The target is lipoprotein LpqN.

Target sequence: MRTPRLRVPLAFALALVTGAALTGCGTPPWEDGGGSAPDGSATPTATAPAPVPNDLSSGSTQRELQAGAVSATVDYWSPLSMDQWTPGALKPLNMSLTTTVTPDDGKKVYLQQASVVAIPATATGQLAPLAAQTDTATVNPGYLVLSPQSYSQTFQIGAVPEEADRVILQITYDFLMQTAPDSADYAKQTATDVLTVALTAPPAP

Starting binder: DTVEEVFEEISELQEELYELHKLMDKAEKDPDNEDLRAKAFALMAEVIKKYRKIKKNAAKFDDEELRDKFRRLATQYKALIFQ

The predicted pose of the binder on its target:
């Protein structure tokens, strides 16, 4: 069955989210006081808070991780627009992971487990972490991730306190690498990653 | 077609989903750039075609790991295509 809706709704979705609202230049009134001034403004008055780091500022990021001989490439992206990453939203994080081994001698790599802990934070400190989310492989020794094989997952980051202006995502990947090609023996390799994602304040009631 | 070949097809499309996401985001942020929009639609059409082929090929096998891998692809695909 042809699905003509896919083409039309997608085009409308792009147009709906398009920069028409974003082309409202001059609307962002950061110009109050020091907004347009060079950062060299030495006024001791309102020291502007440091911008919240945002590793997903473009909606995606690629990371390179190392765990012993295992090199992992991880693509992170959210299908939810970053301006909708509000404290109360359910926030999807997509990821795709593949690995290579150095030296490339045919040893396979399996992902045994991926875990995410989300830690809401403010400029003054961290808040209580959300419960860890863990994806444990359902097959032995794990999901094959030696390139071109990849692992993908979507983690849902739930609501955090309204005062949070960021969420810190601590991500752990547990690999099993064969000790030799075709071996039934494995070496455990662990890689970690940390993403800081800025949260958008919800619109005023 | 073998199960391993379908696994590889899924992994390749997962990479293309990421690339499509980036291209769609660039096109949204630069709406006067007709070339970006045309590239995004072309890649999207290719992604849709490949997804349908993979769905058909995966259905040929009774393999739980393959079904799980395809389900994970489908989740990311649907979020991208129907958003």
């Amino acid at each position: 069955m042809r699905t003509p809706r896919l083409r039309v709704p997608l085009a409308f979705a792009l147009a709906l989210v398009t920069g028409a609202a974003l082309t409202g230049c001059g609307t962002p009134p950061w110009e109050d006081g020091g907004g347009s001034a060079p950062d060299g403004s030495a006024t001791p008055t309102a020291t502007a808070p440091a911008p919240v780091p945002n590793d997903l500022s473009s909606g995606s990021t690629q990371r390179e991780l190392q765990a012993g001989a295992v090199s992992a490439t991880v693509d992170y992206w959210s299908p939810l627009s970053m301006d909708q990453w509000t404290p109360g939203a359910l926030k999807p994080l997509n990821m795709s992971l593949t690995t290579t081994v150095t030296p490339d001698d045919g040893k396979k790599v399996y992902l045994q487990q991926a875990s995410v802990v989300a830690i809401p934070a403010t400029a003054t400190g961290q808040l209580a972490p959300l419960a860890a989310q863990t994806d444990t492989a359902t097959v032995n020794p794990g999901y094959l991730v030696l390139s071109p094989q990849s692992y993908s997952q979507t983690f849902q980051i739930g609501a955090v306190p309204e005062e949070a202006d960021r969420v810190i995502l601590q991500i752990t990947y547990d690999f099993l690498m064969q000790t030799a090609p075709d071996s039934a023996d494995y070496a455990k390799q662990t890689a970690t990653d940390v993403l800081t994602v800025a949260l958008t304040a919800p619109p005023a009631p | 077609d073998t199960v391993e070949e379908v696994f590889e097809e899924i992994s390749e499309l997962q990479e293309e989903l990421y690339e499509l996401h980036k291209l769609m985001d660039k096109a949204e942020k630069d709406p006067d750039n007709e070339d970006l929009r045309a590239k995004a639609f072309a890649l999207m059409a290719e992604v849709i075609k490949k997804y349908r082929k993979i769905k058909k090929n995966a259905a040929k096998f009774d393999d739980e790991e393959l079904r799980d891998k395809f389900r994970r692809l489908a989740t990311q695909y649907k979020a991208l295509i129907f958003q």

Every structure and effect described here comes from computer prediction, and none has been measured.

What does K22R do in the binder's first helix, where the lysine only grazes the target's S60?

It is expected to reduce affinity sharply. The variant cannot be placed reliably on the target, so no contacts explain the loss, and the starting design remains the baseline.

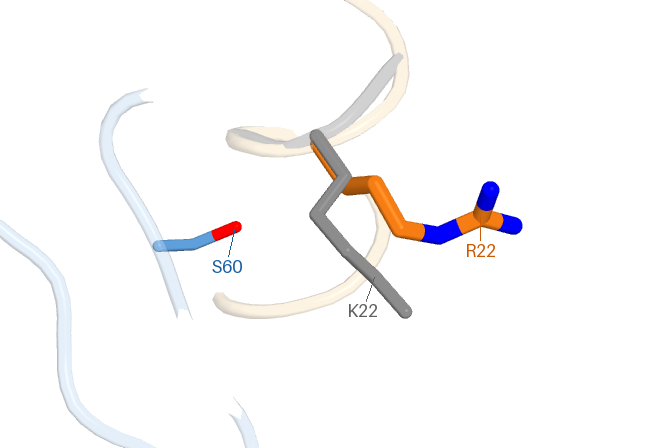
K22R beside the target's S60, laid onto the earlier pose, with the old side chain gray, the new one orange and target residues blue. The close-ups each come from a single predicted structure, whose polar contacts are dashed; a bond that most other predictions lack is treated as absent in the text.

What about Y18R/Q76N? Binder Y18 lies against the target's S60, D75 and W77, while Q76, in the third helix, touches target W77 and N94 and hydrogen-bonds to the backbone of M95 and Q153.

A large reduction in affinity is expected, and the pair is dropped. No dependable binding arrangement emerges. Arginine gives up the aromatic ring and asparagine may be too short to reach the backbone, but either mutation could be responsible.

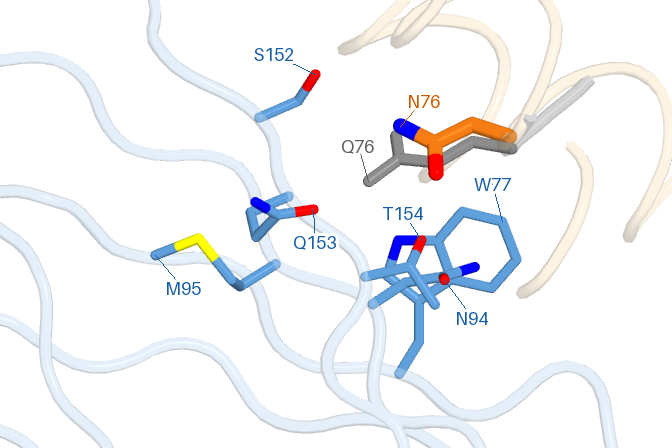
Q76N laid onto the earlier pose, near the target's W77, N94, M95 and Q153.

How does E19K/M24W fare, given that neither first-helix residue has a steady contact with the target?

This pair is expected to enhance affinity and becomes the baseline. K19 still makes no lasting contact, but W24 meets the target's P9. The binder shifts, and its Q83 loses a hydrogen bond to the backbone of target P79. Tryptophan against proline is a plausible nonpolar gain, though the charge reversal at 19 could also contribute.

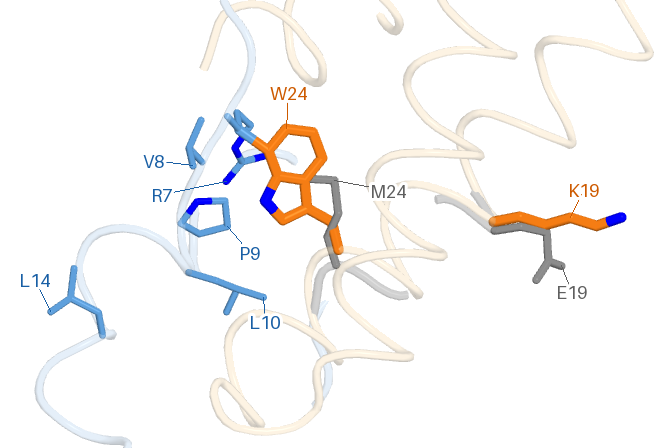
M24W and E19K, with the target's R7, V8, P9, L10 and L14.

What happens with E65F/T75Q in the third helix, where E65 rests on the target's V139 and T75 brushes its T154?

Affinity is expected to fall steeply, so neither mutation is kept. The prediction settles on no trustworthy placement. Phenylalanine might seem a natural partner for valine, but both replacements are larger, and either could crowd the interface.

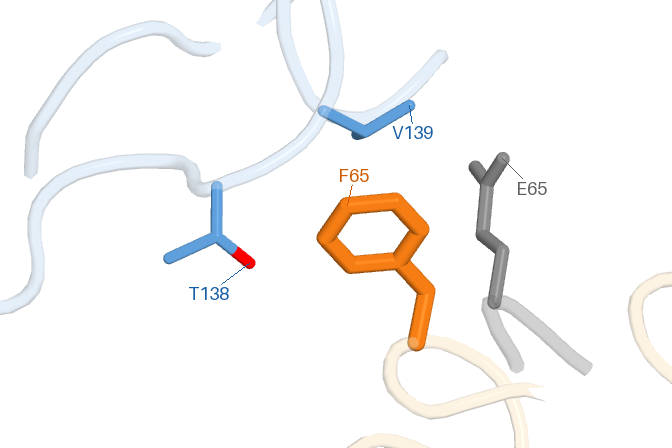
E65F beside the target's T138 and V139.

Does I48L matter, at a second-helix position with no stable target contact?

Expected affinity is essentially unchanged, and the baseline stands. The binder shifts, but leucine also stays clear of the target, which probably explains why one nonpolar isomer serves as well as the other.

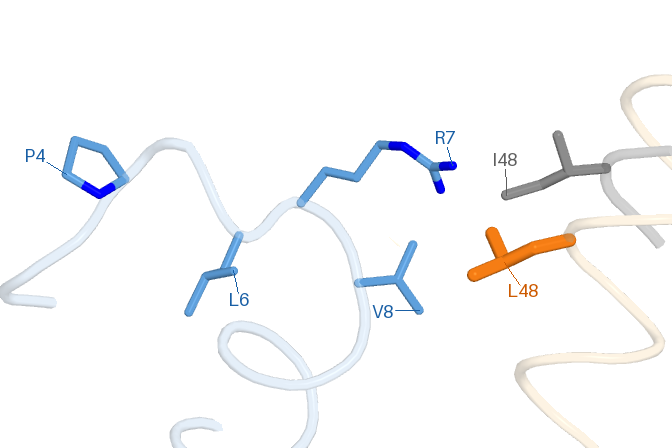
I48L with the target's P4, L6, R7 and V8.

What comes of L17F, where the first-helix leucine only just reaches the target's W77?

It is expected to reduce affinity greatly and is discarded. The new ring gets no firmer hold on W77, the binder moves, and its Q14 loses a hydrogen bond to target S150. A bulky, rigid side chain here may push the helix out of position.

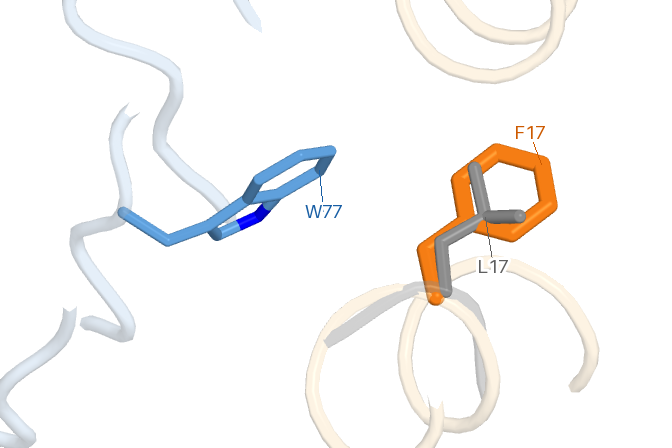
L17F near the target's W77, with the old binder laid onto the new pose.

And K69R/F82H? In the baseline, third-helix K69 hydrogen-bonds to the backbone of the target's S150, and F82, in the binder's tail, leans on target R2.

Little change in affinity is expected, and the pair is not adopted. R69 bonds instead to target Q149 and the L144 backbone, while H82 has no steady partner. Binder D68 gains a hydrogen bond to target T138, and binder R72 trades its backbone bond with target S152 for simple contact. Gains and losses may cancel.

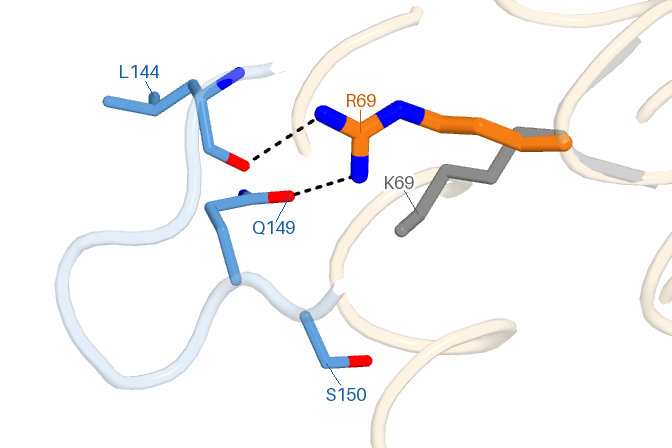
K69R with the target's L144, Q149 and S150.

What does Q14N/Y18F do to the first helix? Q14 hydrogen-bonds to the target's S150 and S152, and Y18 covers its S60, D75 and W77.

Together they are expected to enhance affinity, and both join the baseline. The binder shifts, N14 keeps the bond to S150 but not S152, and F18 touches the same residues as tyrosine did. The ring may sit more comfortably without a hydroxyl to bury, but the contacts show no clear gain, and neither mutation can be credited alone.

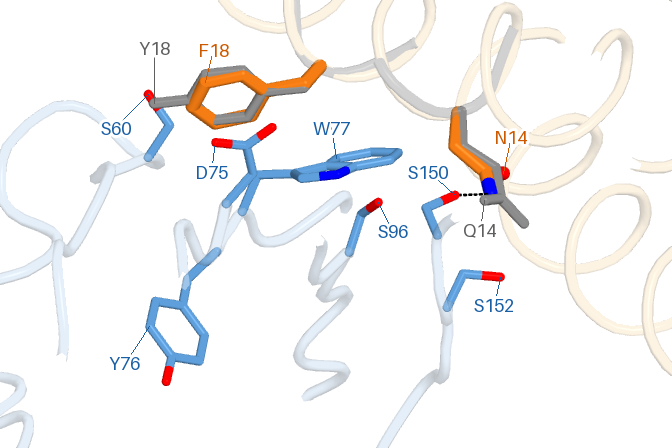
Y18F and Q14N, with target residues including S60, D75, W77, S150 and S152.

What does K22R do on this baseline, where the lysine still only skims the target's S60?

This time the expectation is enhanced affinity, and the mutation is carried forward. R22 settles against S60, and binder S11 gains close contact with target S150. Since the same mutation was strongly unfavorable in the starting design, the intervening changes probably position the helix so that the longer arginine fits.

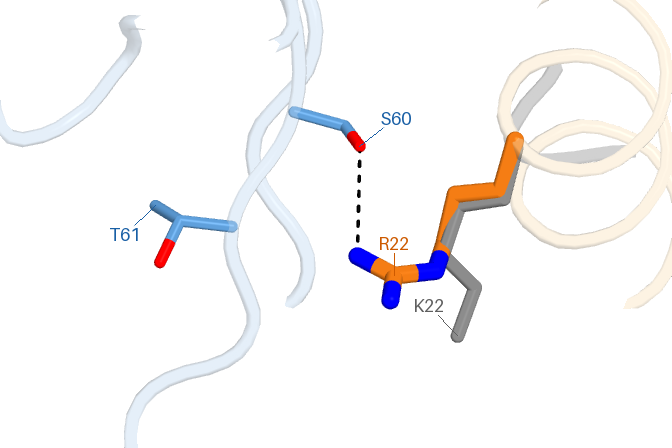
K22R beside the target's S60 and T61, with the old binder laid onto the new pose.

How about L80I, where the third-helix leucine sits against the target's W77?

The swap is expected to reduce affinity, so leucine stays. I80 still touches W77, and binder R72 even gains a hydrogen bond to target Q153, so the contacts do not explain the loss. Isoleucine branches closer to the backbone, which may suit the helix or the tryptophan surface less well.

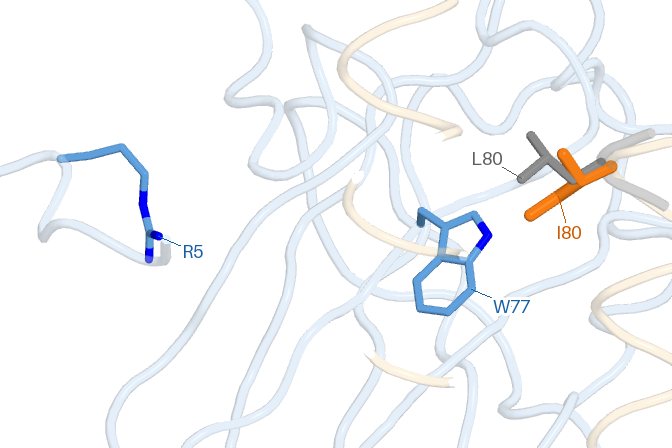
L80I with the target's R5 and W77.

What follows from F18T, now that the binder's phenylalanine spans the target's S60, T61, Q62, D75 and W77?

Expected affinity drops heavily, and F18 is retained. The variant finds no convincing position on the target. Threonine is probably much too small to cover this broad patch, and as a lone mutation it points directly to the importance of position 18.

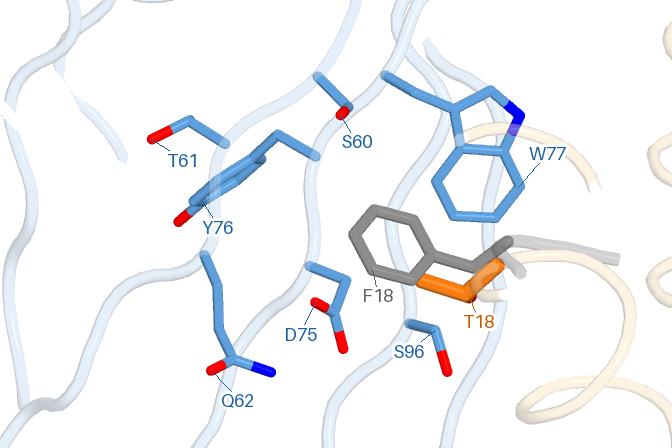
F18T with target residues including S60, T61, Q62, D75 and W77.

What is the effect of R72K, where the third-helix arginine forms a salt bridge with the target's D135 and a hydrogen bond to its S152 backbone?

Affinity is expected to hold about level, leaving the baseline as it is. Lysine keeps the salt bridge and, in place of the backbone bond, lies along target Y143, Y151 and S152. Binder E64 and E65 also pick up contacts nearby. The shared positive charge is likely what makes the two residues interchangeable.

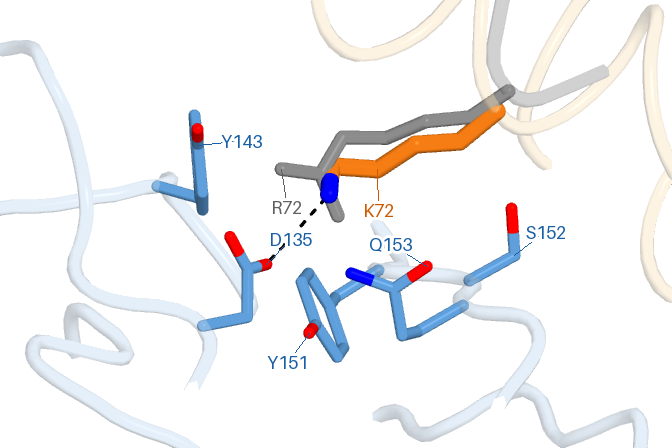
R72K with the target's D135, Y143, Y151, S152 and Q153.

What about A45K/R72K, which changes that same D135-bound arginine along with a second-helix alanine that has no regular target partner?

No real difference in affinity is expected, and neither mutation is taken up. K72 again pairs with target D135, while K45 finds no steady contact. As the binder shifts, its N14 bonds to target S152 and its E64 to T138, but F18 loses touch with target Q62. The added lysine seems to offer the interface little.

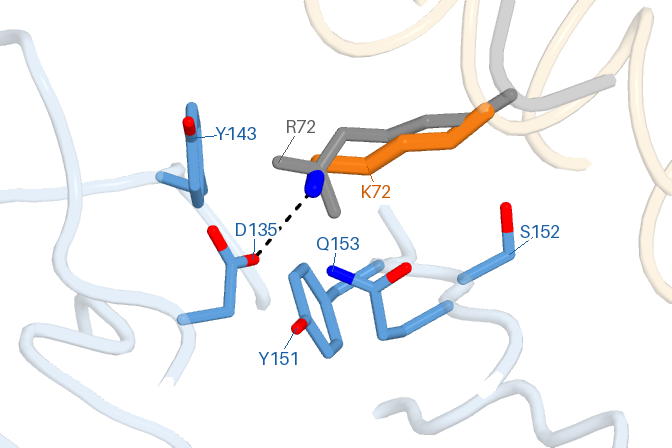
R72K in the paired variant, with the target's D135, Y143, Y151, S152 and Q153.

How does L17M compare with the baseline, whose leucine lies at the fringe of the target's W77?

The variant is expected to leave affinity much the same and is set aside. M17 makes no steady contact, and binder Q76 loses touch with W77. Binder S11 swaps close contact with target S150 for a bond to the P148 backbone. Flexible methionine can presumably bend out of the way where phenylalanine could not.

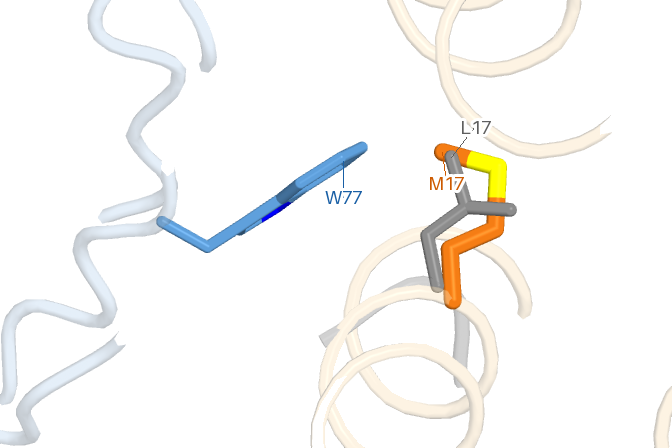
L17M near the target's W77.

What does F18W/R52N bring? Binder F18 covers the target's S60, T61, Q62, D75 and W77, while second-helix R52 has no stable contact in this baseline.

The pair is expected to reduce affinity substantially and is not kept. W18 touches the same residues and adds hydrogen bonds to the backbone of target T61 and Y76, while N52 remains unengaged. These contacts do not account for the loss. The larger ring may fit with strain, or losing arginine may unsettle the binder's helix.

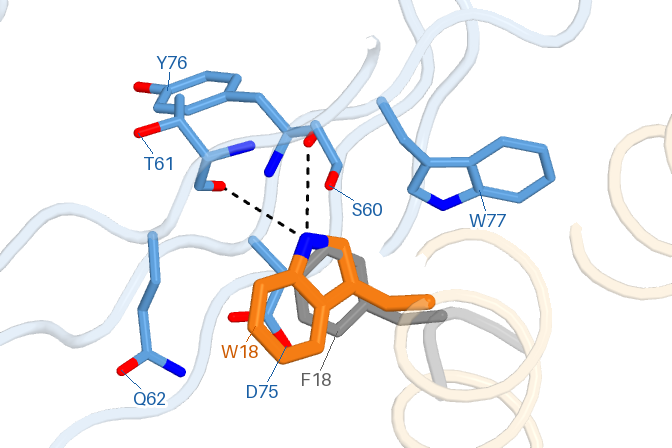
F18W with the target's S60, T61, Q62, D75, Y76 and W77.

Which design comes out best overall?

It carries Q14N/Y18F/E19K/K22R/M24W. Its interface is predicted with confidence, and it is expected to have much higher affinity than the starting binder.

Final binder: DTVEEVFEEISELNEELFKLHRLWDKAEKDPDNEDLRAKAFALMAEVIKKYRKIKKNAAKFDDEELRDKFRRLATQYKALIFQ

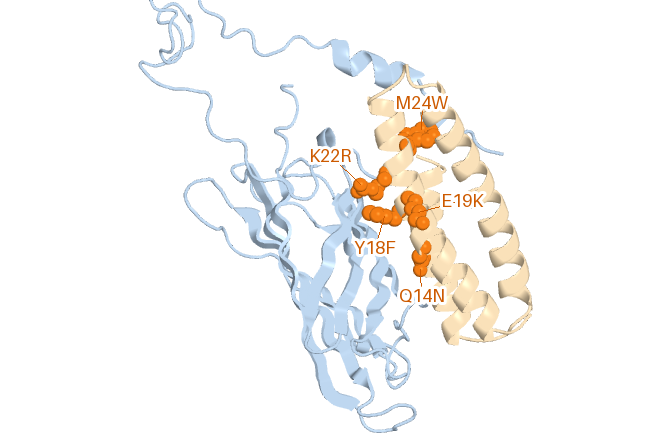
The whole final complex, with the target pale blue, the binder pale orange and side chains that differ from the start as orange spheres.

So what does this target want from a binder?

The predictions favor an interface carried by the first and third helices. Binder F18 spreads an aromatic ring over the target's strands around S60, D75 and W77, and binder H21, Q76 and L80 also gather around W77, with A79 against target P79. Arginine at 22 helps beside target S60, though only in the later background. K19 and W24 were favorable as a pair, but neither is a steady part of the final interface.

The polar side of the site takes hydrogen-bonding residues. Binder S11, N14 and K69 engage target S150, and Q76 reaches the backbone of target M95 and Q153. Either arginine or lysine at 72 supplies a positive charge for target D135.

The predictions argue against a small residue at 18, a rigid ring at 17 and isoleucine at 80. Y18R/Q76N, E65F/T75Q and F18W/R52N are also best avoided, although the blame within each pair is unresolved.